# Designing a nanobody against a Bacillaceae HPr protein

The starting design was a 126-residue nanobody, modelled against an HPr family phosphocarrier protein from Bacillaceae.

Target sequence: MILSQIIVNIPRGLQARNTCRLYVIASSFECNIHIIYKGITCEMDLMDIMNLNVLERDELTLVANGKDEKDAISTLKKFLSEGKFSFNNN

Starting nanobody: QVQLVESGGGLVQAGGSLRLSCAASGRTDDIAGVGWFRQAQGKEREFVATINLFNGKTYYTNSVKGRFTISRDDATNTVYLQMNSLKPEDTAIYYCAAQDPSSVRPLISPSEAAYWGQGTQVTVSS

Predicted complex (target, then binder):
């Protein structure tokens, strides 16, 4: 199990398209992944994450537990902090 | 949309090496995976190698394991297939394929491909 505090540095935070992208990336890993934001624990579910209303420059905690937890945290951190998705670096 | 352009094919003697390139253009942030398929004359298109762009996981058909290596260069939107210890059985048209983010399944079947290149010929002489 790995906990990682991450500052969200993607435009418009976790709104609409960015939430879908987060979900797609997270779904590529086998480990269990959830979010802690302002004391709320949120599973990797599109509707639940959108309802958190995570804004740009907000802090959240990623929790990953499973065989590929290190790779999942590394990849999700690059997405949330640097905007890396597919070939796009921002 | 997404365009894929293969290059690096040619004629090589058995035991030789080639590196294929697949350059992606257009909406390249809409690609989840890139892979290589090949079609020998009179045969169906078969899976060779693929890379998932989110988790970096690679998959190879058994006949190329240890000989072929797939890799990526995000700065140029390019995926490479390094083919070593080439055999006459590797002779085929090699196609680059890409998968959009709507699927989390690995690109190991032609049905998972959203985009295709036009192909590059690889011929391995004995």
């Amino acid at each position: 199990m790995i906990l990682s505090q991450i500052i969200v540095n993607i435009p418009r935070g976790l709104q609409a398209r960015n939430t879908c992208r987060l979900y797609v990336i997270a779904s590529s890993f086998e480990c269990n992944i959830h979010i802690i934001y302002k004391g709320i624990t949120c599973e990797m579910d599109l509707m639940d994450i959108m309802n958190l209303n995570v804004l740009e420059r907000d802090e959240l905690t990623l929790v990953a537990n499973g065989k590929d937890e290190k790779d999942a945290i590394s990849t999700l951190k690059k997405f949330l902090s640097e905007g890396k998705f597919s070939f796009n670096n921002n | 949309q997404v365009q894929l352009v293969e290059s690096g094919g040619g004629l090589v003697q058995a035991g030789g090496s080639l590196r294929l390139s697949c350059a992606a253009s257009g909406r390249t942030d809409d690609i989840a995976g890139v892979g290589w398929f090949r079609q020998a004359q009179g045969k169906e298109r078969e899976f060779v190698a693929t890379i998932n762009l989110f988790n970096g996981k690679t998959y190879y058909t058994n006949s190329v394991k240890g000989r072929f290596t797939i890799s990526r260069d995000d700065a140029t939107n390019t995926v490479y297939l390094q083919m070593n210890s080439l055999k006459p059985e590797d002779t085929a048209i090699y196609y680059c394929a890409a998968q959009d983010p709507s699927s989390v399944r690995p690109l190991i079947s032609p049905s998972e491909a959203a985009y295709w290149g036009q192909g590059t010929q690889v011929t391995v002489s004995s």

Numbering runs sequentially along each chain, without an antibody scheme. All structures and binding outcomes here come from computation rather than experiment.

The binder sat across a target helix and the loop near the C-terminus. Target F87, in that loop, was surrounded by binder T28, I31, V34, L53, N77 and V79. Binder F54 bridged helix and loop, while binder D29 and K57 formed salt bridges with target R21 and E30, respectively.

## 1. I31Y

The CDR1 substitution I31Y was predicted to impair binding severely. Isoleucine had rested against target F87, its backbone hydrogen-bonded to target S86. The variant could not be placed reliably, perhaps because tyrosine was too bulky here.

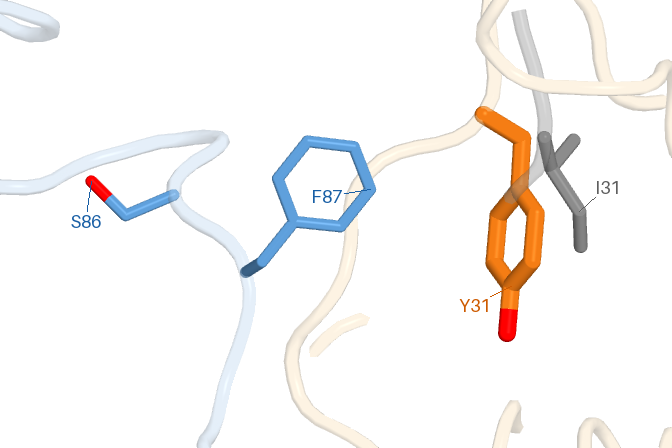
I31Y beside target S86 and F87, with the old side chain gray, the new one orange and target residues blue. In every panel, a dashed line is a polar contact in that particular model; the text follows the consensus of the predictions, so the two can differ.

## 2. D29E and V34L

Together, D29E and V34L in CDR1 ranked far lower, with no dependable pose. D29 had paired with target R21, and V34 had touched target F87. Both substitutions preserved chemistry but added length, so either may have upset a close fit.

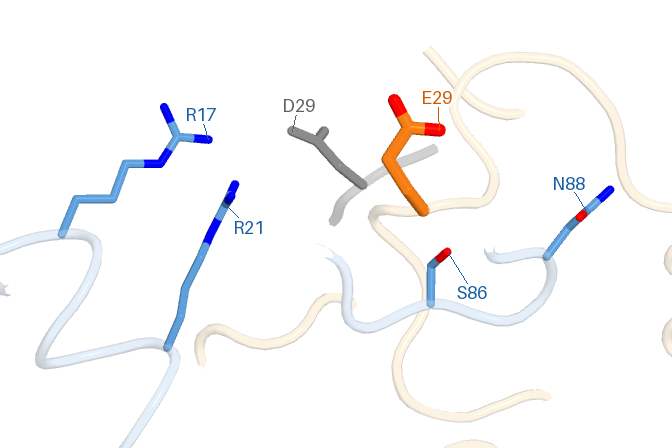
D29E with target R17, R21, S86 and N88.

## 3. T28A and F54S

Combining T28A in CDR1 with F54S in CDR2 also ranked far lower and left the pose uncertain. T28 had contacted target S86 and F87, while F54 had covered target V24, I25, F85 and S86. Smaller side chains probably buried less hydrophobic surface, though neither substitution was tested alone.

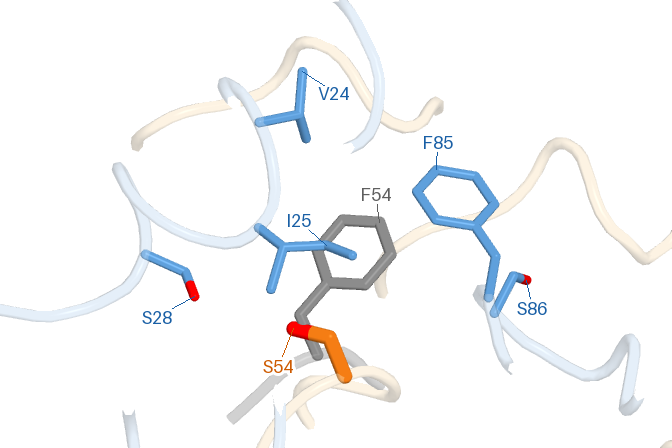
F54S, laid onto the earlier pose, with target V24, I25, S28, F85 and S86.

## 4. N55S

N55S in CDR2 was predicted to improve binding, giving a new best design. Serine kept asparagine's hydrogen bond to the target S28 backbone and its contact with target F29, and added packing against S28. The shorter polar side chain plausibly nestled closer to the helix end. Elsewhere, binder R27 came near the like-charged target R17.

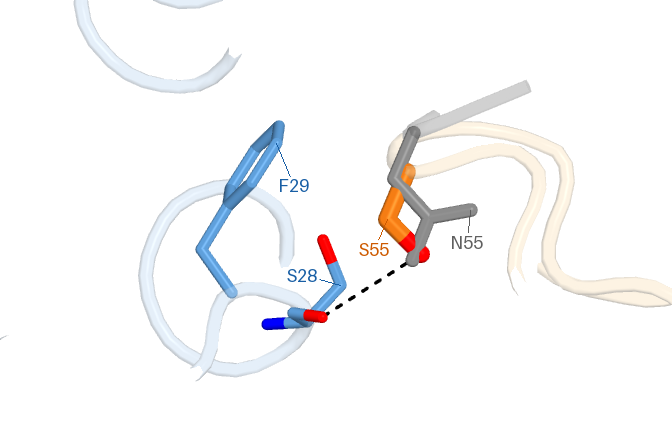
N55S beside target S28 and F29.

## 5. A32N

With A32N in CDR1, the design ranked far lower and lacked a reliable pose. Alanine had made no stable target contact, so the contacts did not explain the drop.

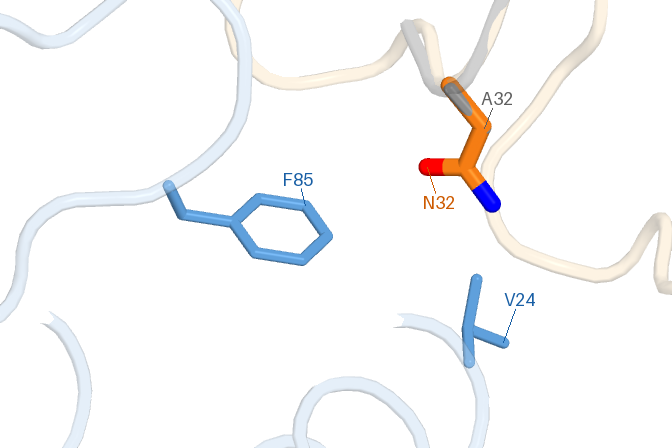
A32N, laid onto the earlier pose, with target V24 and F85.

## 6. I31L, F54Y and K57N

I31L, F54Y and K57N together were predicted to impair binding sharply, and no trustworthy pose emerged. They reshaped a side chain beside target F87, added a hydroxyl at the largely hydrophobic patch around target I25 and F85, and removed the charge paired with target E30. Any of these could have contributed.

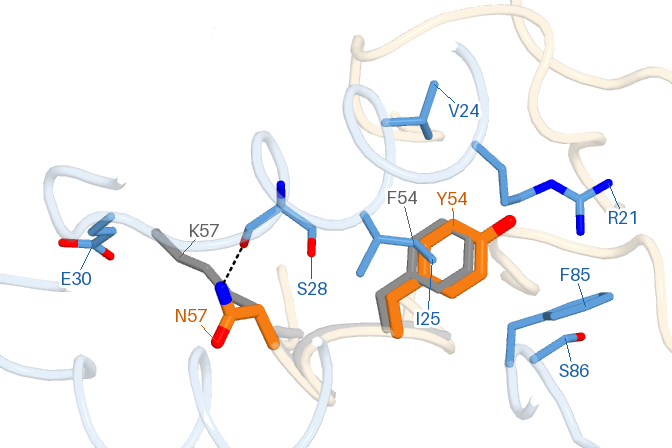
F54Y and K57N with target R21, V24, I25, S28, E30, F85 and S86.

## 7. I31L, V34M and I108K

The variant carrying I31L, V34M and I108K ranked lower. Leucine kept the backbone hydrogen bond to target S86 but lost contact with target F87, as did binder T28. Methionine still reached F87, and position 108 in CDR3 had no lasting contact before or after. Binder D30 replaced D29 as the partner of target R21. Looser packing around F87 was a plausible cost.

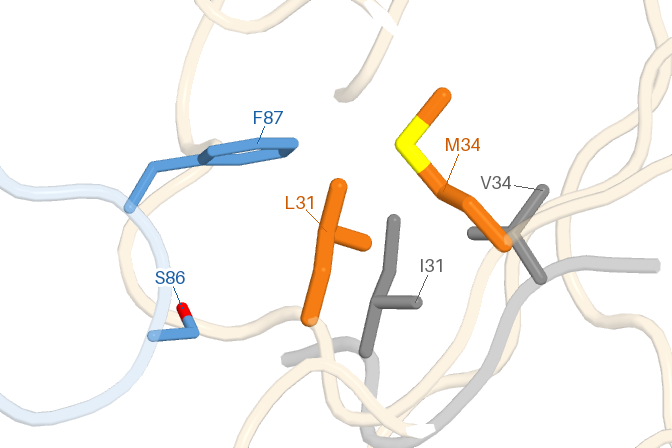
I31L and V34M beside target S86 and F87.

## 8. E112L

E112L in CDR3 was predicted to impair binding. Neither side chain engaged the target steadily, suggesting an indirect effect. Binder P101 lost contact with target V24, and the salt bridge to target R21 again passed from binder D29 to D30.

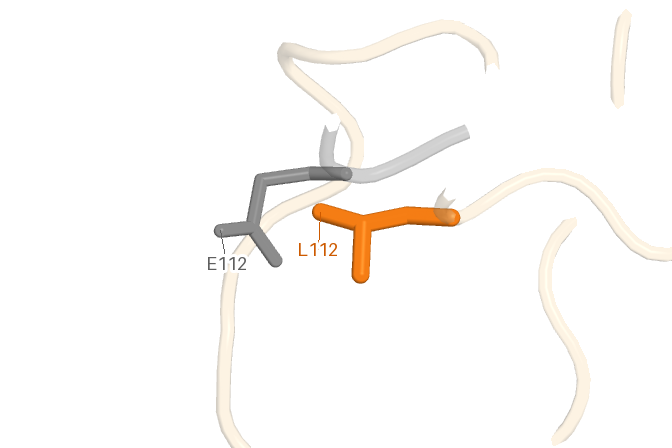
E112L, with no target residue close enough to draw.

## 9. N52S and L53Y

The CDR2 pair N52S and L53Y ranked far lower, with no convincing placement. N52 had only grazed target S28, whereas L53 had lain against target F87. Tyrosine may have crowded that ring, but its effect could not be separated from serine's.

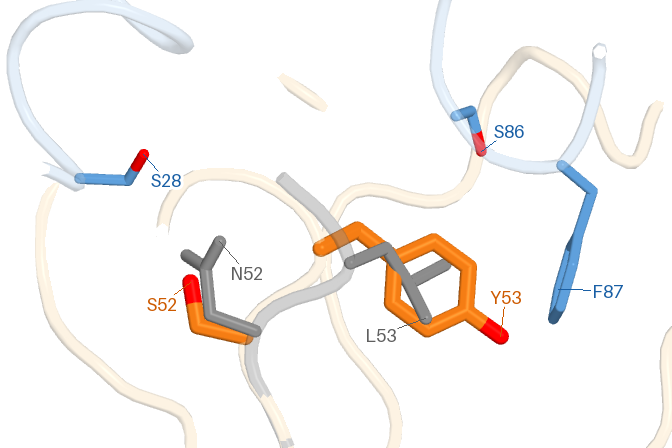
L53Y and N52S, laid onto the earlier pose, with target S28, S86 and F87.

## 10. S55V and P101D

S55V with P101D brought a large predicted impairment of binding and an unresolved pose. Valine lacked the hydroxyl suited to the target S28 backbone. Aspartate put a charge in CDR3 where proline had met hydrophobic target V24 and F85. Either mismatch could have been costly.

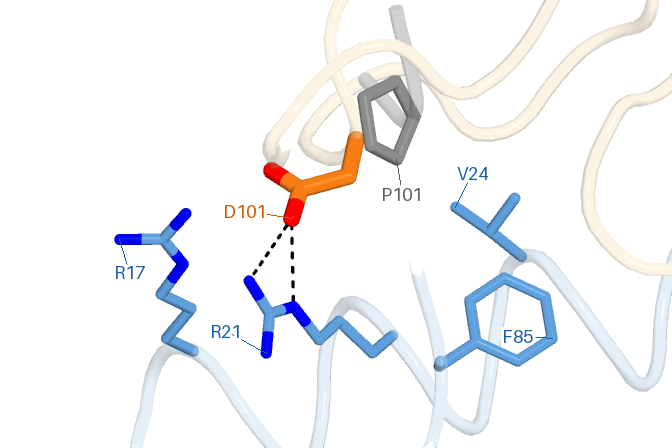
P101D with target R17, R21, V24 and F85.

## 11. S103D

S103D in CDR3 ranked lower, although neither residue made a consistent target contact. Binder D30 gained a salt bridge with target R21, but binder V34 lost target F87, and binder P101 lost target V24 and F85. The added charge may have unsettled nearby packing.

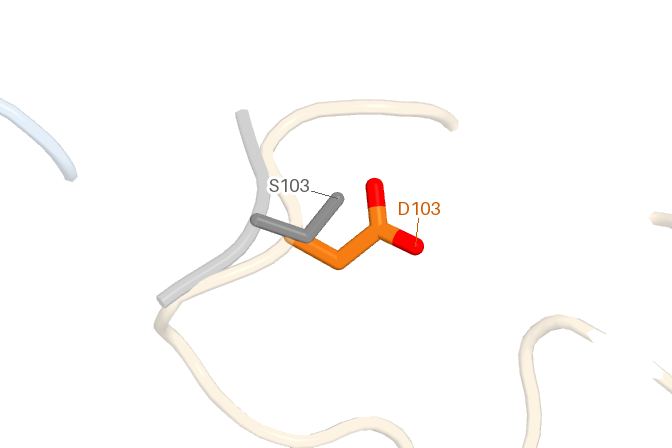
S103D, with no target residue near enough to show.

## 12. S55M

On its own, S55M was predicted to impair binding greatly, leaving no credible pose. Serine had hydrogen-bonded to the target S28 backbone and fitted against S28 and F29. Long, nonpolar methionine probably suited neither the space nor that bond.

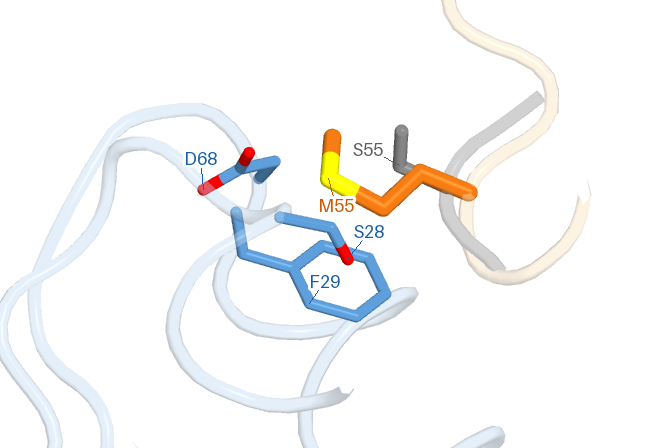
S55M, laid onto the earlier pose, with target S28, F29 and D68.

## 13. A32N, K57R and P101M

A32N, K57R and P101M together ranked higher, and all were carried forward. Arginine kept the salt bridge with target E30 and added packing against it. Methionine lay along target R21, V24 and I25, where proline had met V24 and F85. N32 merely brushed target V24.

Elsewhere, binder D30 took over target R21, binder D29 met target F85, and binder L53 met target S86. Binder I31 and F54 lost target F87 and V24, respectively. The longer side chains at 57 and 101 may have covered more surface, but neither was isolated. A32N had ranked far lower alone, so its effect apparently depended on context.

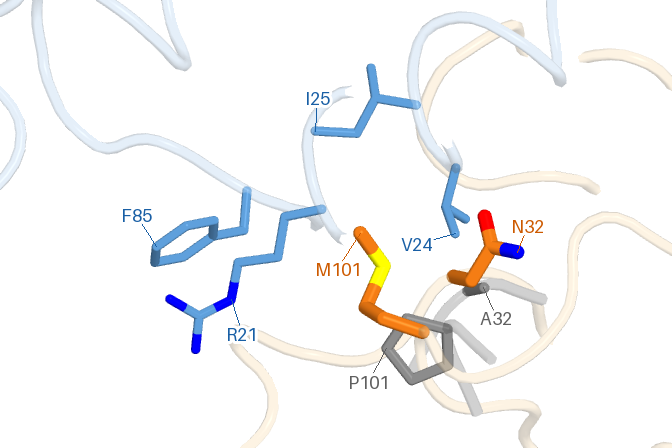
P101M and A32N with target R21, V24, I25 and F85.

## 14. R27G

R27G in CDR1 ranked lower than the best design so far. Arginine had sat near target R17, and glycine made no stable contact. Removing a like charge might have been expected to help, so the contacts offered no explanation; glycine may have made the loop too flexible.

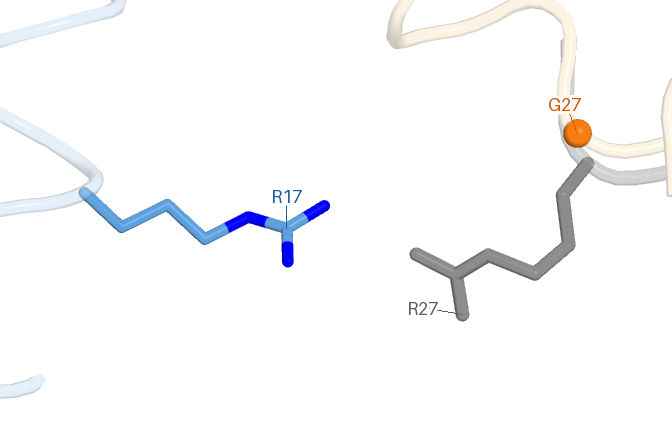
R27G near target R17.

## 15. V104T and I108K

The CDR3 pair V104T and I108K was predicted to improve binding and became the best design so far. Threonine kept valine's contacts with target Y23, V24 and S27, while position 108 still made no steady contact. Greater polarity may have suited exposed parts of the loop, but the contacts did not reveal which substitution helped.

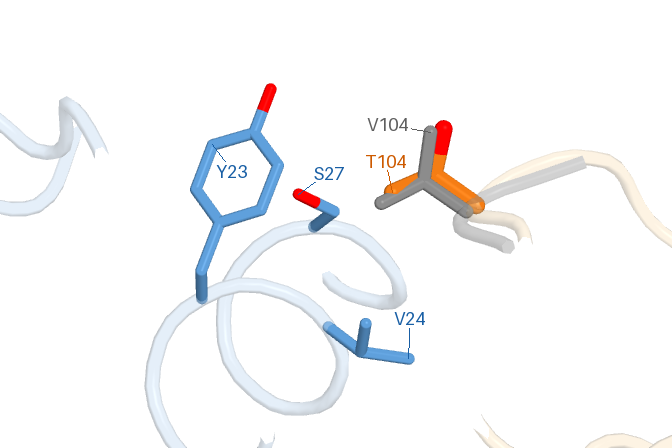
V104T beside target Y23, V24 and S27.

## 16. V34M, N52L and S55M

V34M, N52L and S55M together ranked far lower, and the pose shifted. M34 lost target F87, as did binder A24 and T28, while L52 only skimmed target V24 and I25. M55 gave up serine's hydrogen bond to target S28 and lay against target I25 and T75. Target R21 lost its salt bridge with binder D30. New contacts, from binder N32 and F54 to target R21 and from binder T28 to target N88, apparently did not compensate.

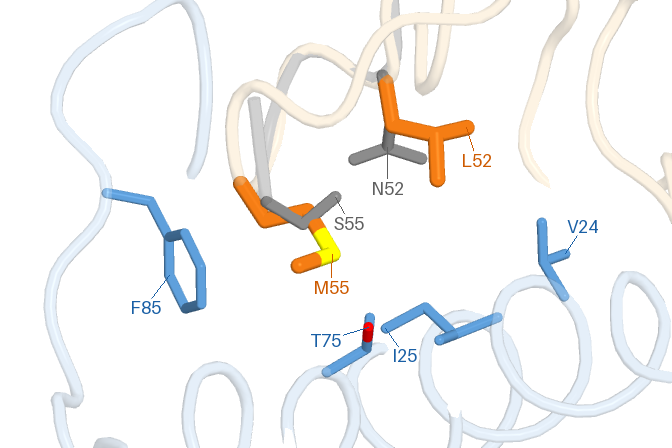
S55M and N52L with target V24, I25, T75 and F85, the old binder laid onto the new pose.

## The final design

The best design overall was variant 15, carrying A32N, N55S, K57R, P101M, V104T and I108K. It ranked far higher than the start, and its predicted interface was moderately confident.

Final nanobody: QVQLVESGGGLVQAGGSLRLSCAASGRTDDINGVGWFRQAQGKEREFVATINLFSGRTYYTNSVKGRFTISRDDATNTVYLQMNSLKPEDTAIYYCAAQDMSSTRPLKSPSEAAYWGQGTQVTVSS

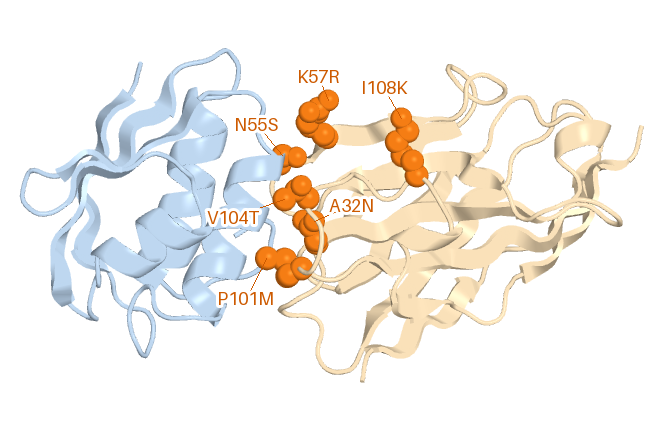
The final complex, with the target pale blue, the binder pale orange and side chains that differ from the start as orange spheres.

## What this target wants from a binder

The predictions favored enclosing target F87 with mostly aliphatic side chains: binder I31, V34 and L53, supported by A24, T28, N77 and V79. They also favored keeping F54 between target I25 and F85. Variants with larger side chains at 31, 34 or 53 all ranked lower, though most carried other substitutions too.

At the helix end, the clearest preference was for a small hydrogen-bonding residue at binder 55, facing the target S28 backbone. Along the helix, the best design used flexible, hydrophobic M101 and compact T104. It matched charges through binder R57 at target E30 and binder D30 at target R17 and R21, although those choices were not tested singly.

The predictions disfavored tyrosine at binder 31, methionine at 55 and glycine at 27. They also argued against treating positions without target contacts as free to change, since S103D and E112L each ranked lower alone.